# Reading a nanobody interface, edit by edit

The surface this nanobody covers is a patch of strands and loops, rich in charged and polar side chains, on the hypervirulence associated protein TUDOR domain-containing protein from Saccharomonospora.

Target: MAEFKKGDRVRWEAGNQSSVGTVEEKITSDTEAGGRTVKASKEHPQYLVRSEKTGKTAVHHPDKLHRVD

Starting nanobody: EVQLVESGGGLVQPGGSLRLSCVGSGRTSRINLMGWYRQAPGQEPEFLARIFNDGVTSYADSVKGRFTISRDLAKSTVYLQMDYLKPEDTAVYYCNANYRYSSDQAWGQGTQVTVSS

The predicted pose of the binder on its target:
Amino acid sequence: MAEFKKGDRVRWEAGNQSSVGTVEEKITSDTEAGGRTVKASKEHPQYLVRSEKTGKTAVHHPDKLHRVD
Amino acid sequence: EVQLVESGGGLVQPGGSLRLSCVGSGRTSRINLMGWYRQAPGQEPEFLARIFNDGVTSYADSVKGRFTISRDLAKSTVYLQMDYLKPEDTAVYYCNANYRYSSDQAWGQGTQVTVSS
């Protein structure tokens, strides 16, 4: 049961590269983010993250995220 | 559009302190978070800290405990308090702003910080 909150510093993998960023929002209901519909619920949340290096946002399932620190 | 202007840089001896300011103007109501980066000559830009509109902060490990980000919501201003400065902190410091649900960004022009004995 991996849980994250706004402000957490997290790492995720994209292809052969690792990204580090900040959790901006826990998404617990269906919403529009990043130009797509994100399917989420309290039982199956997703997380909006923002890369430190590029400033780009992405939405990831908690299984893809790892807390840094 | 948002314009960001940094100030407060300068020359300081090792162990000293500086406080940077970044003033936002224009369409600042859309800003979700602001932050600080730095870049030394010949190096990649480095994330330092960011602060959300609700006061939540995040810091890079390299500056945690020495640098403090804060803000004044009424003035669309963010600050970086830098303590226990080292020569390795020498860089141009940039203010950055991001919008909710967007990868668009605004950047300031930078302010030089030089730490030298």
């Amino acid at each position: 049961m991996a849980e994250f909150k706004k402000g957490d510093r997290v790492r995720w993998e994209a292809g052969n590269q690792s990204s580090v960023g900040t959790v901006e929002e826990k998404i617990t209901s269906d919403t529009e983010a990043g130009g797509r519909t994100v399917k989420a619920s309290k039982e199956h949340p997703q997380y909006l993250v923002r890369s430190e290096k590029t400033g780009k946002t992405a939405v990831h399932h908690p299984d893809k995220l790892h807390r840094v620190d | 559009e948002v314009q960001l202007v940094e100030s407060g840089g300068g020359l300081v001896q090792p162990g000293g302190s500086l406080r940077l300011s970044c003033v936002g103007s224009g369409r600042t109501s859309r800003i979700n978070l602001m932050g600080w980066y730095r870049q030394a000559p010949g190096q990649e830009p480095e994330f330092l800290a960011r602060i959300f509109n609700d006061g939540v902060t995040s810091y890079a490990d390299s500056v945690k405990g020495r640098f403090t980000i804060s803000r004044d919501l009424a003035k669309s201003t963010v600050y970086l308090q830098m303590d226990y400065l080292k020569p390795e902190d020498t860089a141009v410091y940039y203010c950055n702003a991001n919008y909710r649900y967007s990868s668009d960004q605004a950047w300031g022009q930078g302010t030089q910080v030089t730490v030298s004995s």

Every structure and outcome here is computed, and none is measured. Numbering runs sequentially along each chain rather than following an antibody scheme. Each mutant is built from the best design so far and compared with it.

## 1. S102L

What does leucine do in place of serine in CDR3?

Result: The mutant ranks lower. S102 hydrogen-bonds to target R50 through its backbone, which leucine could also do, yet the mutant has no reliable placement. The larger side chain may crowd the loop.

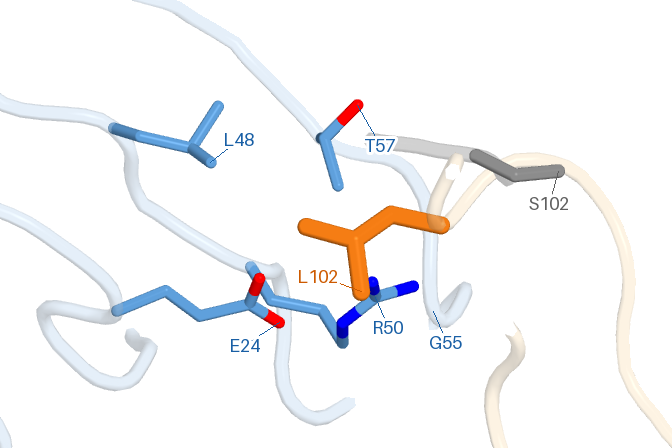
S102L overlaid on the earlier pose, with the old side chain gray, the new one orange and target E24, L48, R50, G55 and T57 blue. In every panel, a dashed line is a polar contact in that particular model; only those that persist from model to model count as bonds in the text.

## 2. S103I

How does isoleucine fare one position along?

Result: Computed binding goes down. S103 rests against target K56 and hydrogen-bonds to the T57 backbone. With isoleucine the docking is uncertain, perhaps because a branched side chain needs more room.

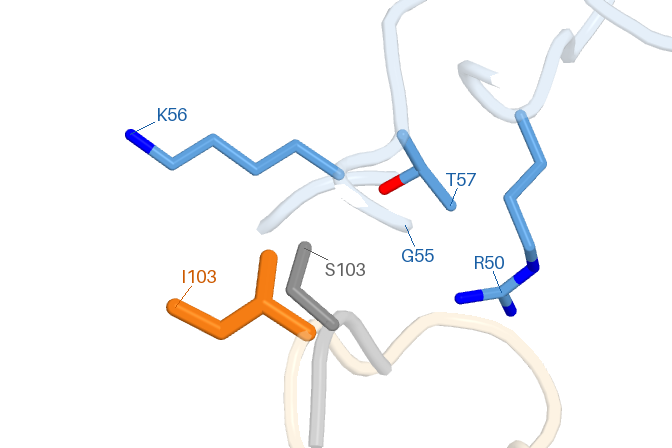
S103I near target G55, K56 and T57.

## 3. F52W

What follows from a larger aromatic ring in CDR2?

Result: Predicted affinity rises, and F52W is kept. Tryptophan preserves phenylalanine's packing against target K6, T22 and E24 and adds a hydrogen bond to E24, plausibly through its ring NH. Elsewhere, binder Y101 reaches target A33 and G34, while binder R50 leaves target T22.

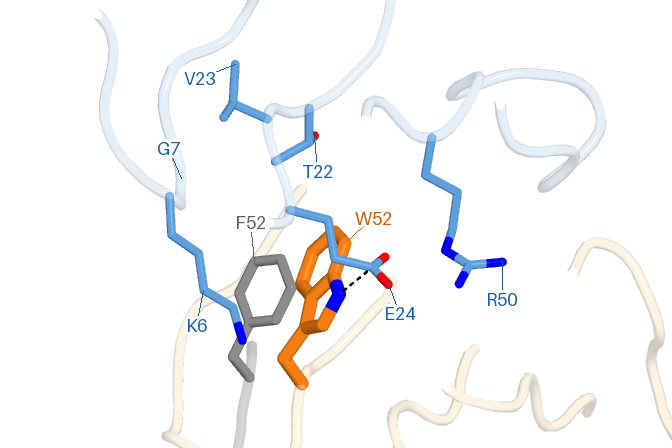
F52W near target K6, T22 and E24.

## 4. R50Y

Can tyrosine stand in for the binder's arginine in CDR2?

Result: This is a predicted loss. Arginine hydrogen-bonds to the backbone of target S51 and E52, whereas tyrosine only leans on target R50. CDR3 also loses contacts, so the disturbance seems to spread.

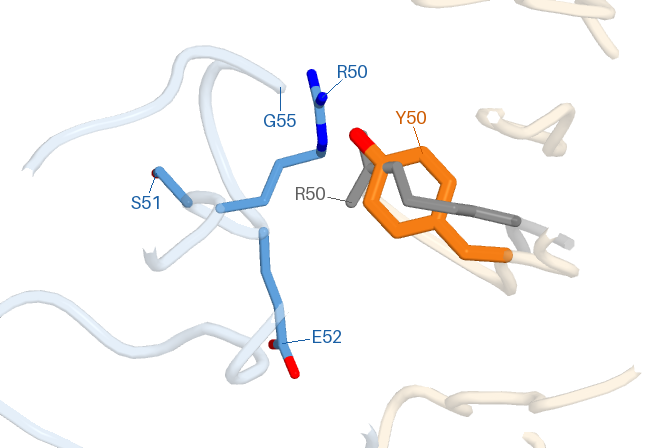
Binder R50Y near target R50, S51 and E52.

## 5. S58T

Does an extra methyl group in CDR2 matter?

Result: The ranking is essentially unchanged, and serine stays. S58 only grazes target T22 and E52. Threonine sits against T22, but that added contact brings no clear benefit.

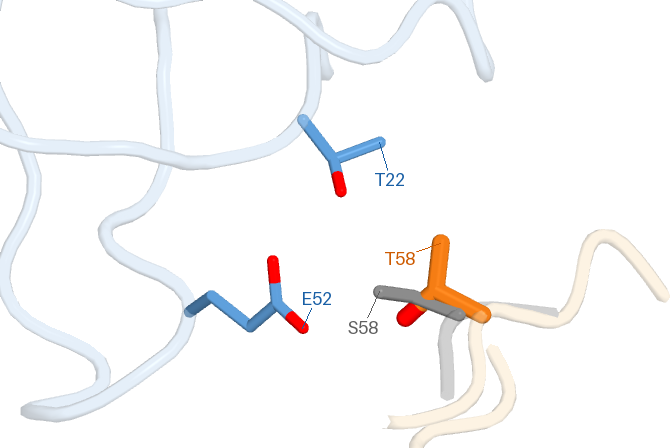
S58T near target T22 and E52.

## 6. R100E

What happens when a CDR3 charge is reversed?

Result: Computed binding drops sharply. R100 forms a salt bridge with target E25. Glutamate would put two negative charges together, a likely reason that no convincing complex emerges.

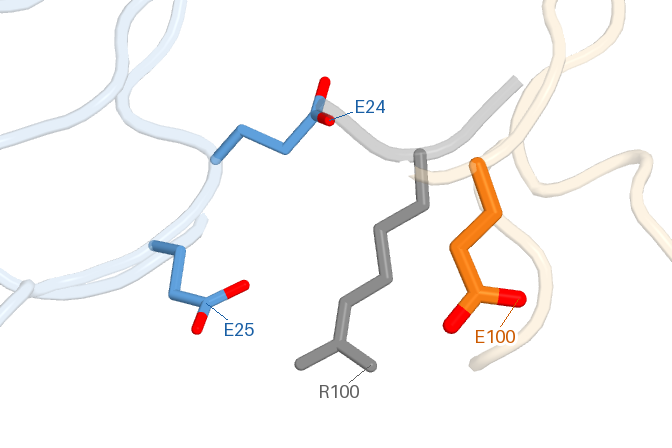
R100E overlaid on the earlier pose, near target E24 and E25.

## 7. L33R

How does arginine compare with leucine in CDR1?

Result: The mutant ranks far lower. L33 lies against target R50, and the mutant cannot be placed reliably. A second positive charge beside that arginine probably repels it.

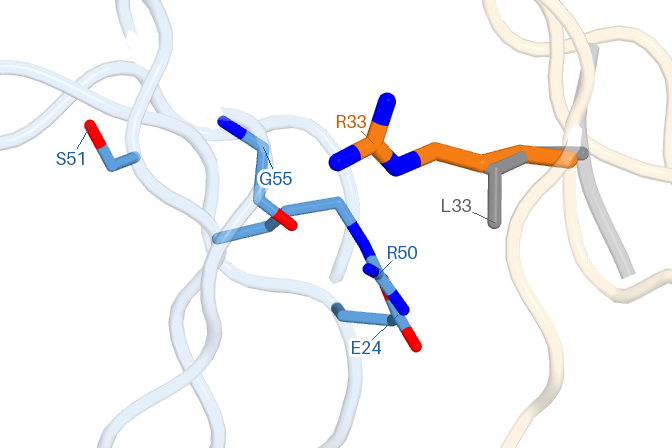
L33R overlaid on the earlier pose, near target E24 and R50.

## 8. Y59F

What comes of removing a hydroxyl from CDR2?

Result: The edit is predicted to strengthen binding and is carried forward. Both rings merely brush target E52, so the contacts do not explain the gain.

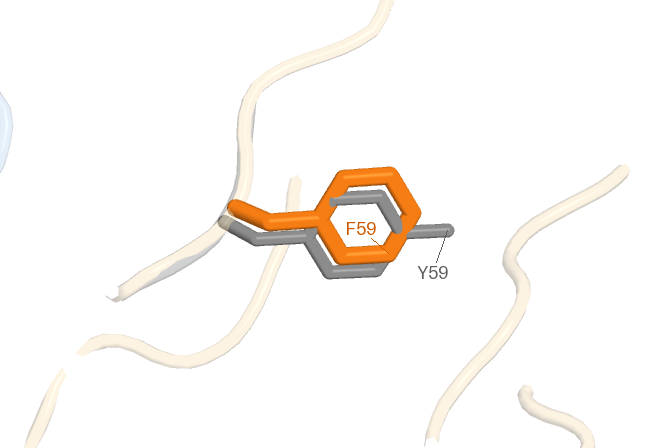
Y59F, with no target residue close enough to draw.

## 9. S103W

How does tryptophan fare at this CDR3 position?

Result: Predicted affinity falls steeply. Serine now hydrogen-bonds to both the backbone and side chain of target T57, beside K56. Tryptophan yields no dependable pose, suggesting, as isoleucine did, that space is limited.

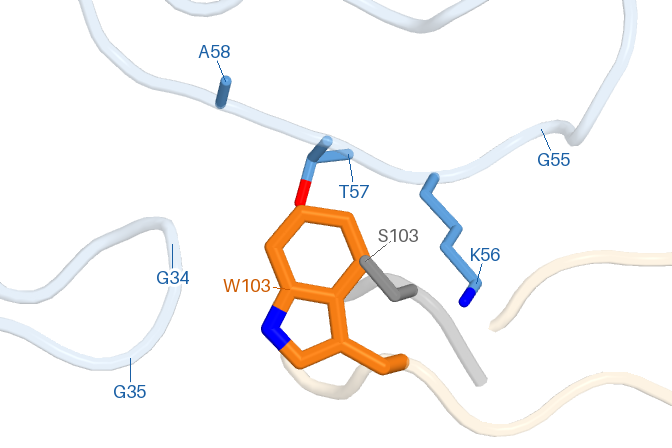
S103W overlaid on the earlier pose, near target G34, K56 and T57.

## 10. R50Y

How does this CDR2 edit behave with F59 in place?

Result: Again it ranks lower. Tyrosine trades arginine's hydrogen bond to the target E52 backbone for contact with target R50. In both backgrounds, binder S102 loses its backbone bond to target R50, which may contribute.

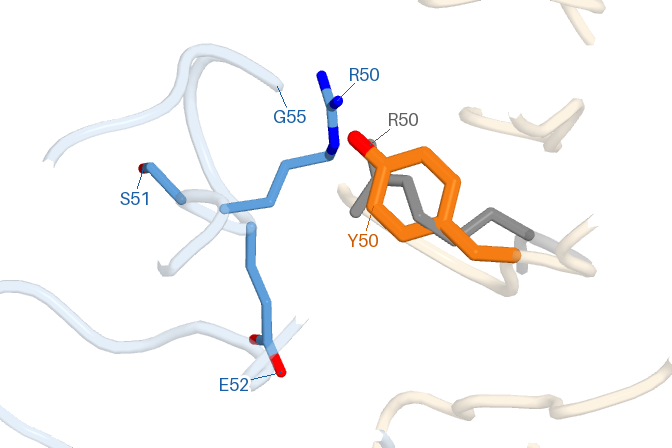
Binder R50Y near target R50, E52 and G55.

## 11. D54Q

What if a CDR2 acid becomes a neutral amide?

Result: The edit is predicted to weaken binding. D54 forms a salt bridge with target K6. Glutamine still touches and hydrogen-bonds to that lysine, so the charge itself appears to count.

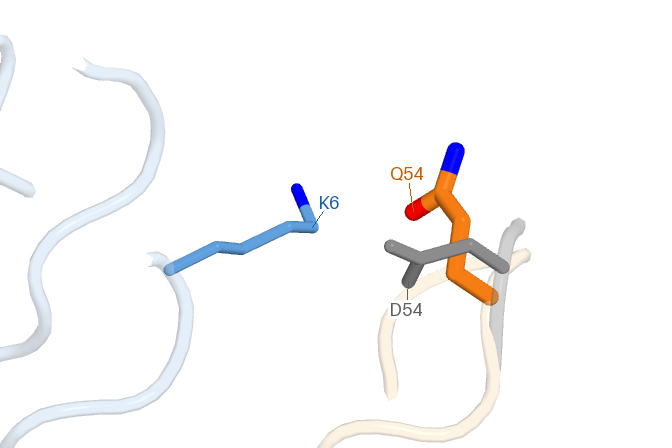
D54Q beside target K6.

## 12. N32D

And what if a CDR1 amide becomes an acid?

Result: The predicted loss is large. N32 hardly reaches target E24, yet aspartate leaves the docking unresolved. Repulsion can act without close contact and may be responsible.

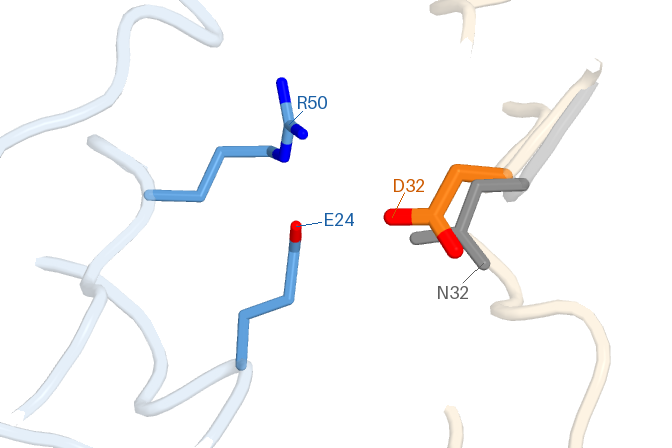
N32D overlaid on the earlier pose, near target E24 and R50.

## 13. S103P

What does proline do in CDR3?

Result: Computed binding holds about level, and the edit is not adopted. Serine's contacts with target K56 and T57 vanish, as do the backbone bonds from binder Y99 and S102 to target R50. Set beside isoleucine and tryptophan, this suggests that compactness matters more here than hydrogen bonding.

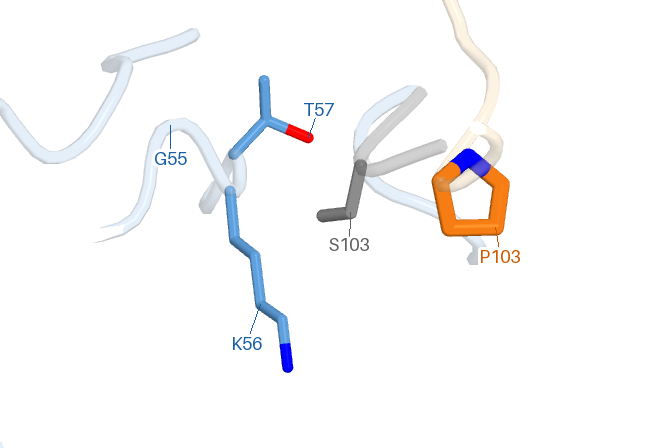
S103P near target G55, K56 and T57.

## 14. N98G

What happens when a CDR3 side chain is removed altogether?

Result: Computed binding goes up, and N98G joins the best design so far. Asparagine touches target R50, while glycine makes no lasting contact. Binder R50 now lies against target R50, giving up its bond to the E52 backbone, and binder Y101 reaches target T31. Extra room or flexibility may let the neighbours settle.

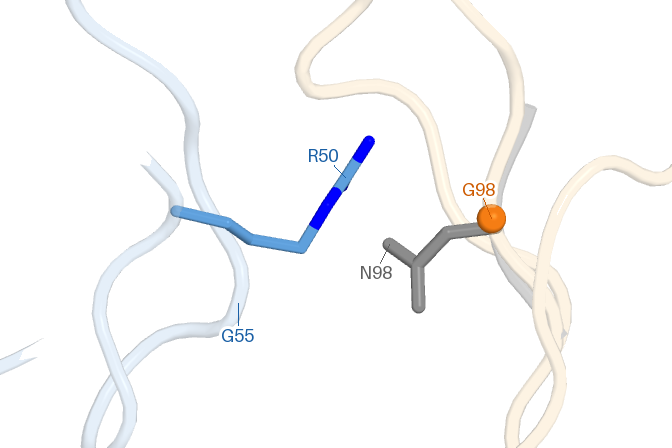
N98G near target R50 and G55.

## 15. W52F

What does restoring the original CDR2 ring do now?

Result: Predicted affinity falls. Phenylalanine still covers target K6, T22 and E24 but cannot hydrogen-bond to E24. Binder N32 picks up a bond to E24, apparently without making up the difference.

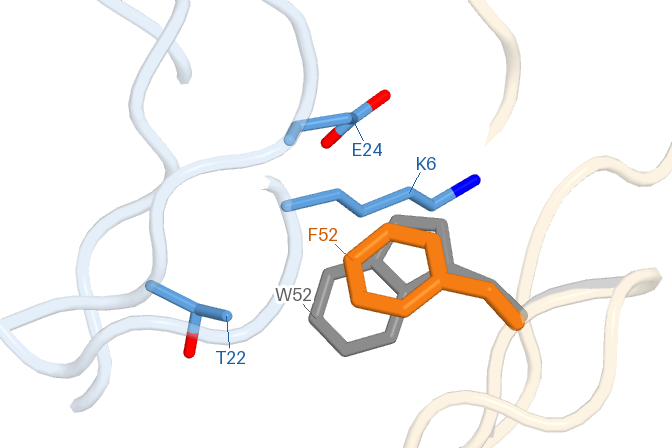
W52F near target K6, T22 and E24.

## 16. S58Y

How does tyrosine compare with serine in CDR2?

Result: The mutant ranks lower. S58 now hydrogen-bonds to target T22. Tyrosine instead bonds to target R9 and E52 and presses against all three. More contact need not mean a better fit: burying these charged residues may carry a cost.

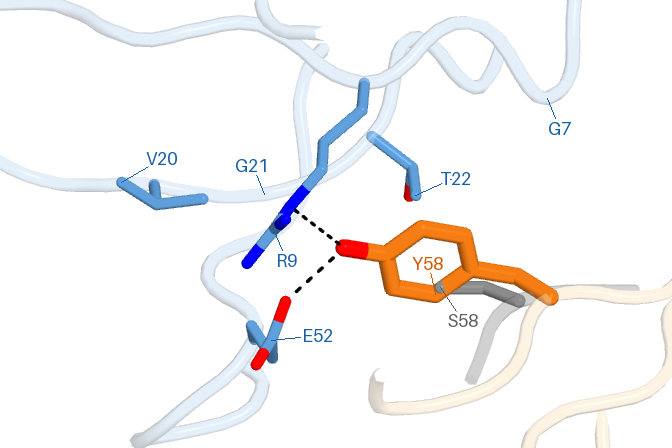
S58Y near target R9, T22 and E52.

## 17. Y99R

Can arginine replace this CDR3 tyrosine?

Result: Computed binding goes down a long way. Y99 bonds to target R50 only through its backbone, yet the mutant finds no trustworthy pose. The contacts do not explain this, though the ring may support the loop's shape.

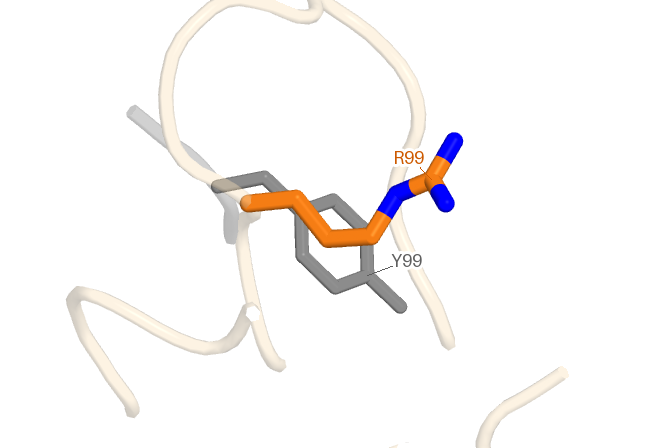
Y99R overlaid on the earlier pose, with no target residue close enough to draw.

## 18. Y101H

What does a smaller ring do in CDR3?

Result: It brings a large predicted loss. Y101 hydrogen-bonds to target E25, nestles against E25, T31, A33 and L48, and pairs backbones with G34. Histidine gives no reliable complex, probably because it is too short and polar to fill this site.

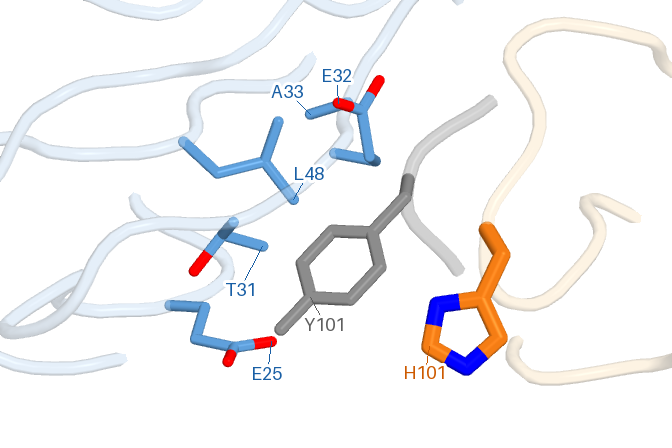
Y101H overlaid on the earlier pose, near target E25, T31, A33 and L48.

## 19. W52N

How does a small amide compare with tryptophan in CDR2?

Result: The mutant ranks far lower, with its placement uncertain. Asparagine can donate hydrogen bonds but lacks the broad face that tryptophan lays over target K6, T22 and E24. Across the three residues tried, the ring seems fundamental and the bond to E24 an added benefit.

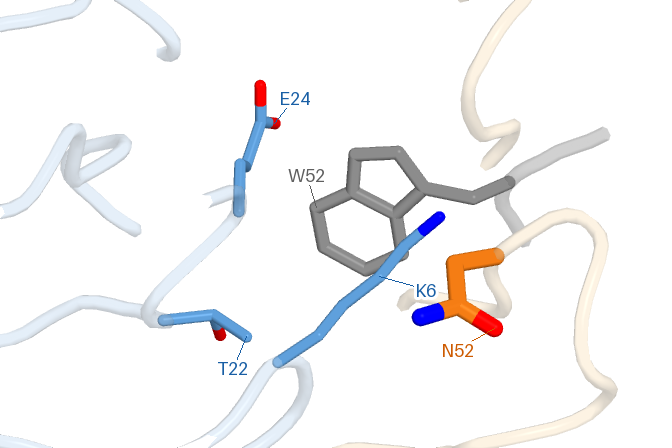
W52N overlaid on the earlier pose, near target K6, T22 and E24.

## What this target wants

The best design overall carries F52W, Y59F and N98G. It ranks far higher than the start, and its interface is predicted with confidence.

Final nanobody: EVQLVESGGGLVQPGGSLRLSCVGSGRTSRINLMGWYRQAPGQEPEFLARIWNDGVTSFADSVKGRFTISRDLAKSTVYLQMDYLKPEDTAVYYCNAGYRYSSDQAWGQGTQVTVSS

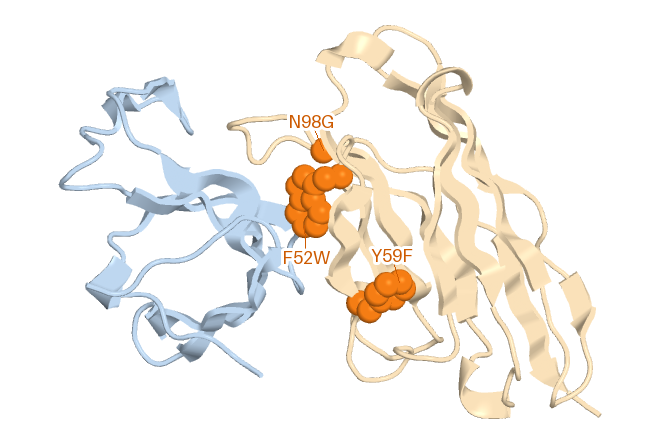
The final complex, with the target pale blue, the binder pale orange and the changed side chains as orange spheres.

The predictions favor two aromatic anchors on the binder, each combining packing with a hydrogen bond: W52 over target K6, T22 and E24, and Y101 among target E25, T31, A33 and L48. They also favor complementary charges, with binder D54 facing target K6 and binder R100 facing target E25.

Around target R50, the preferred binder residues are L33, R50 and G98, along with Y99, whose backbone bonds to it. Compact side chains suit binder positions 58, 102 and 103, and phenylalanine is favored at 59 for reasons the contacts leave open. In the final model, framework residues E44 and D61 add salt bridges to target K53 and R9, though no mutant tests them.

The predictions argue against acids near target E24 and E25, arginine at binder positions 33 and 99, smaller rings or no ring at either anchor, and bulk in place of the interface serines, even when it adds contacts.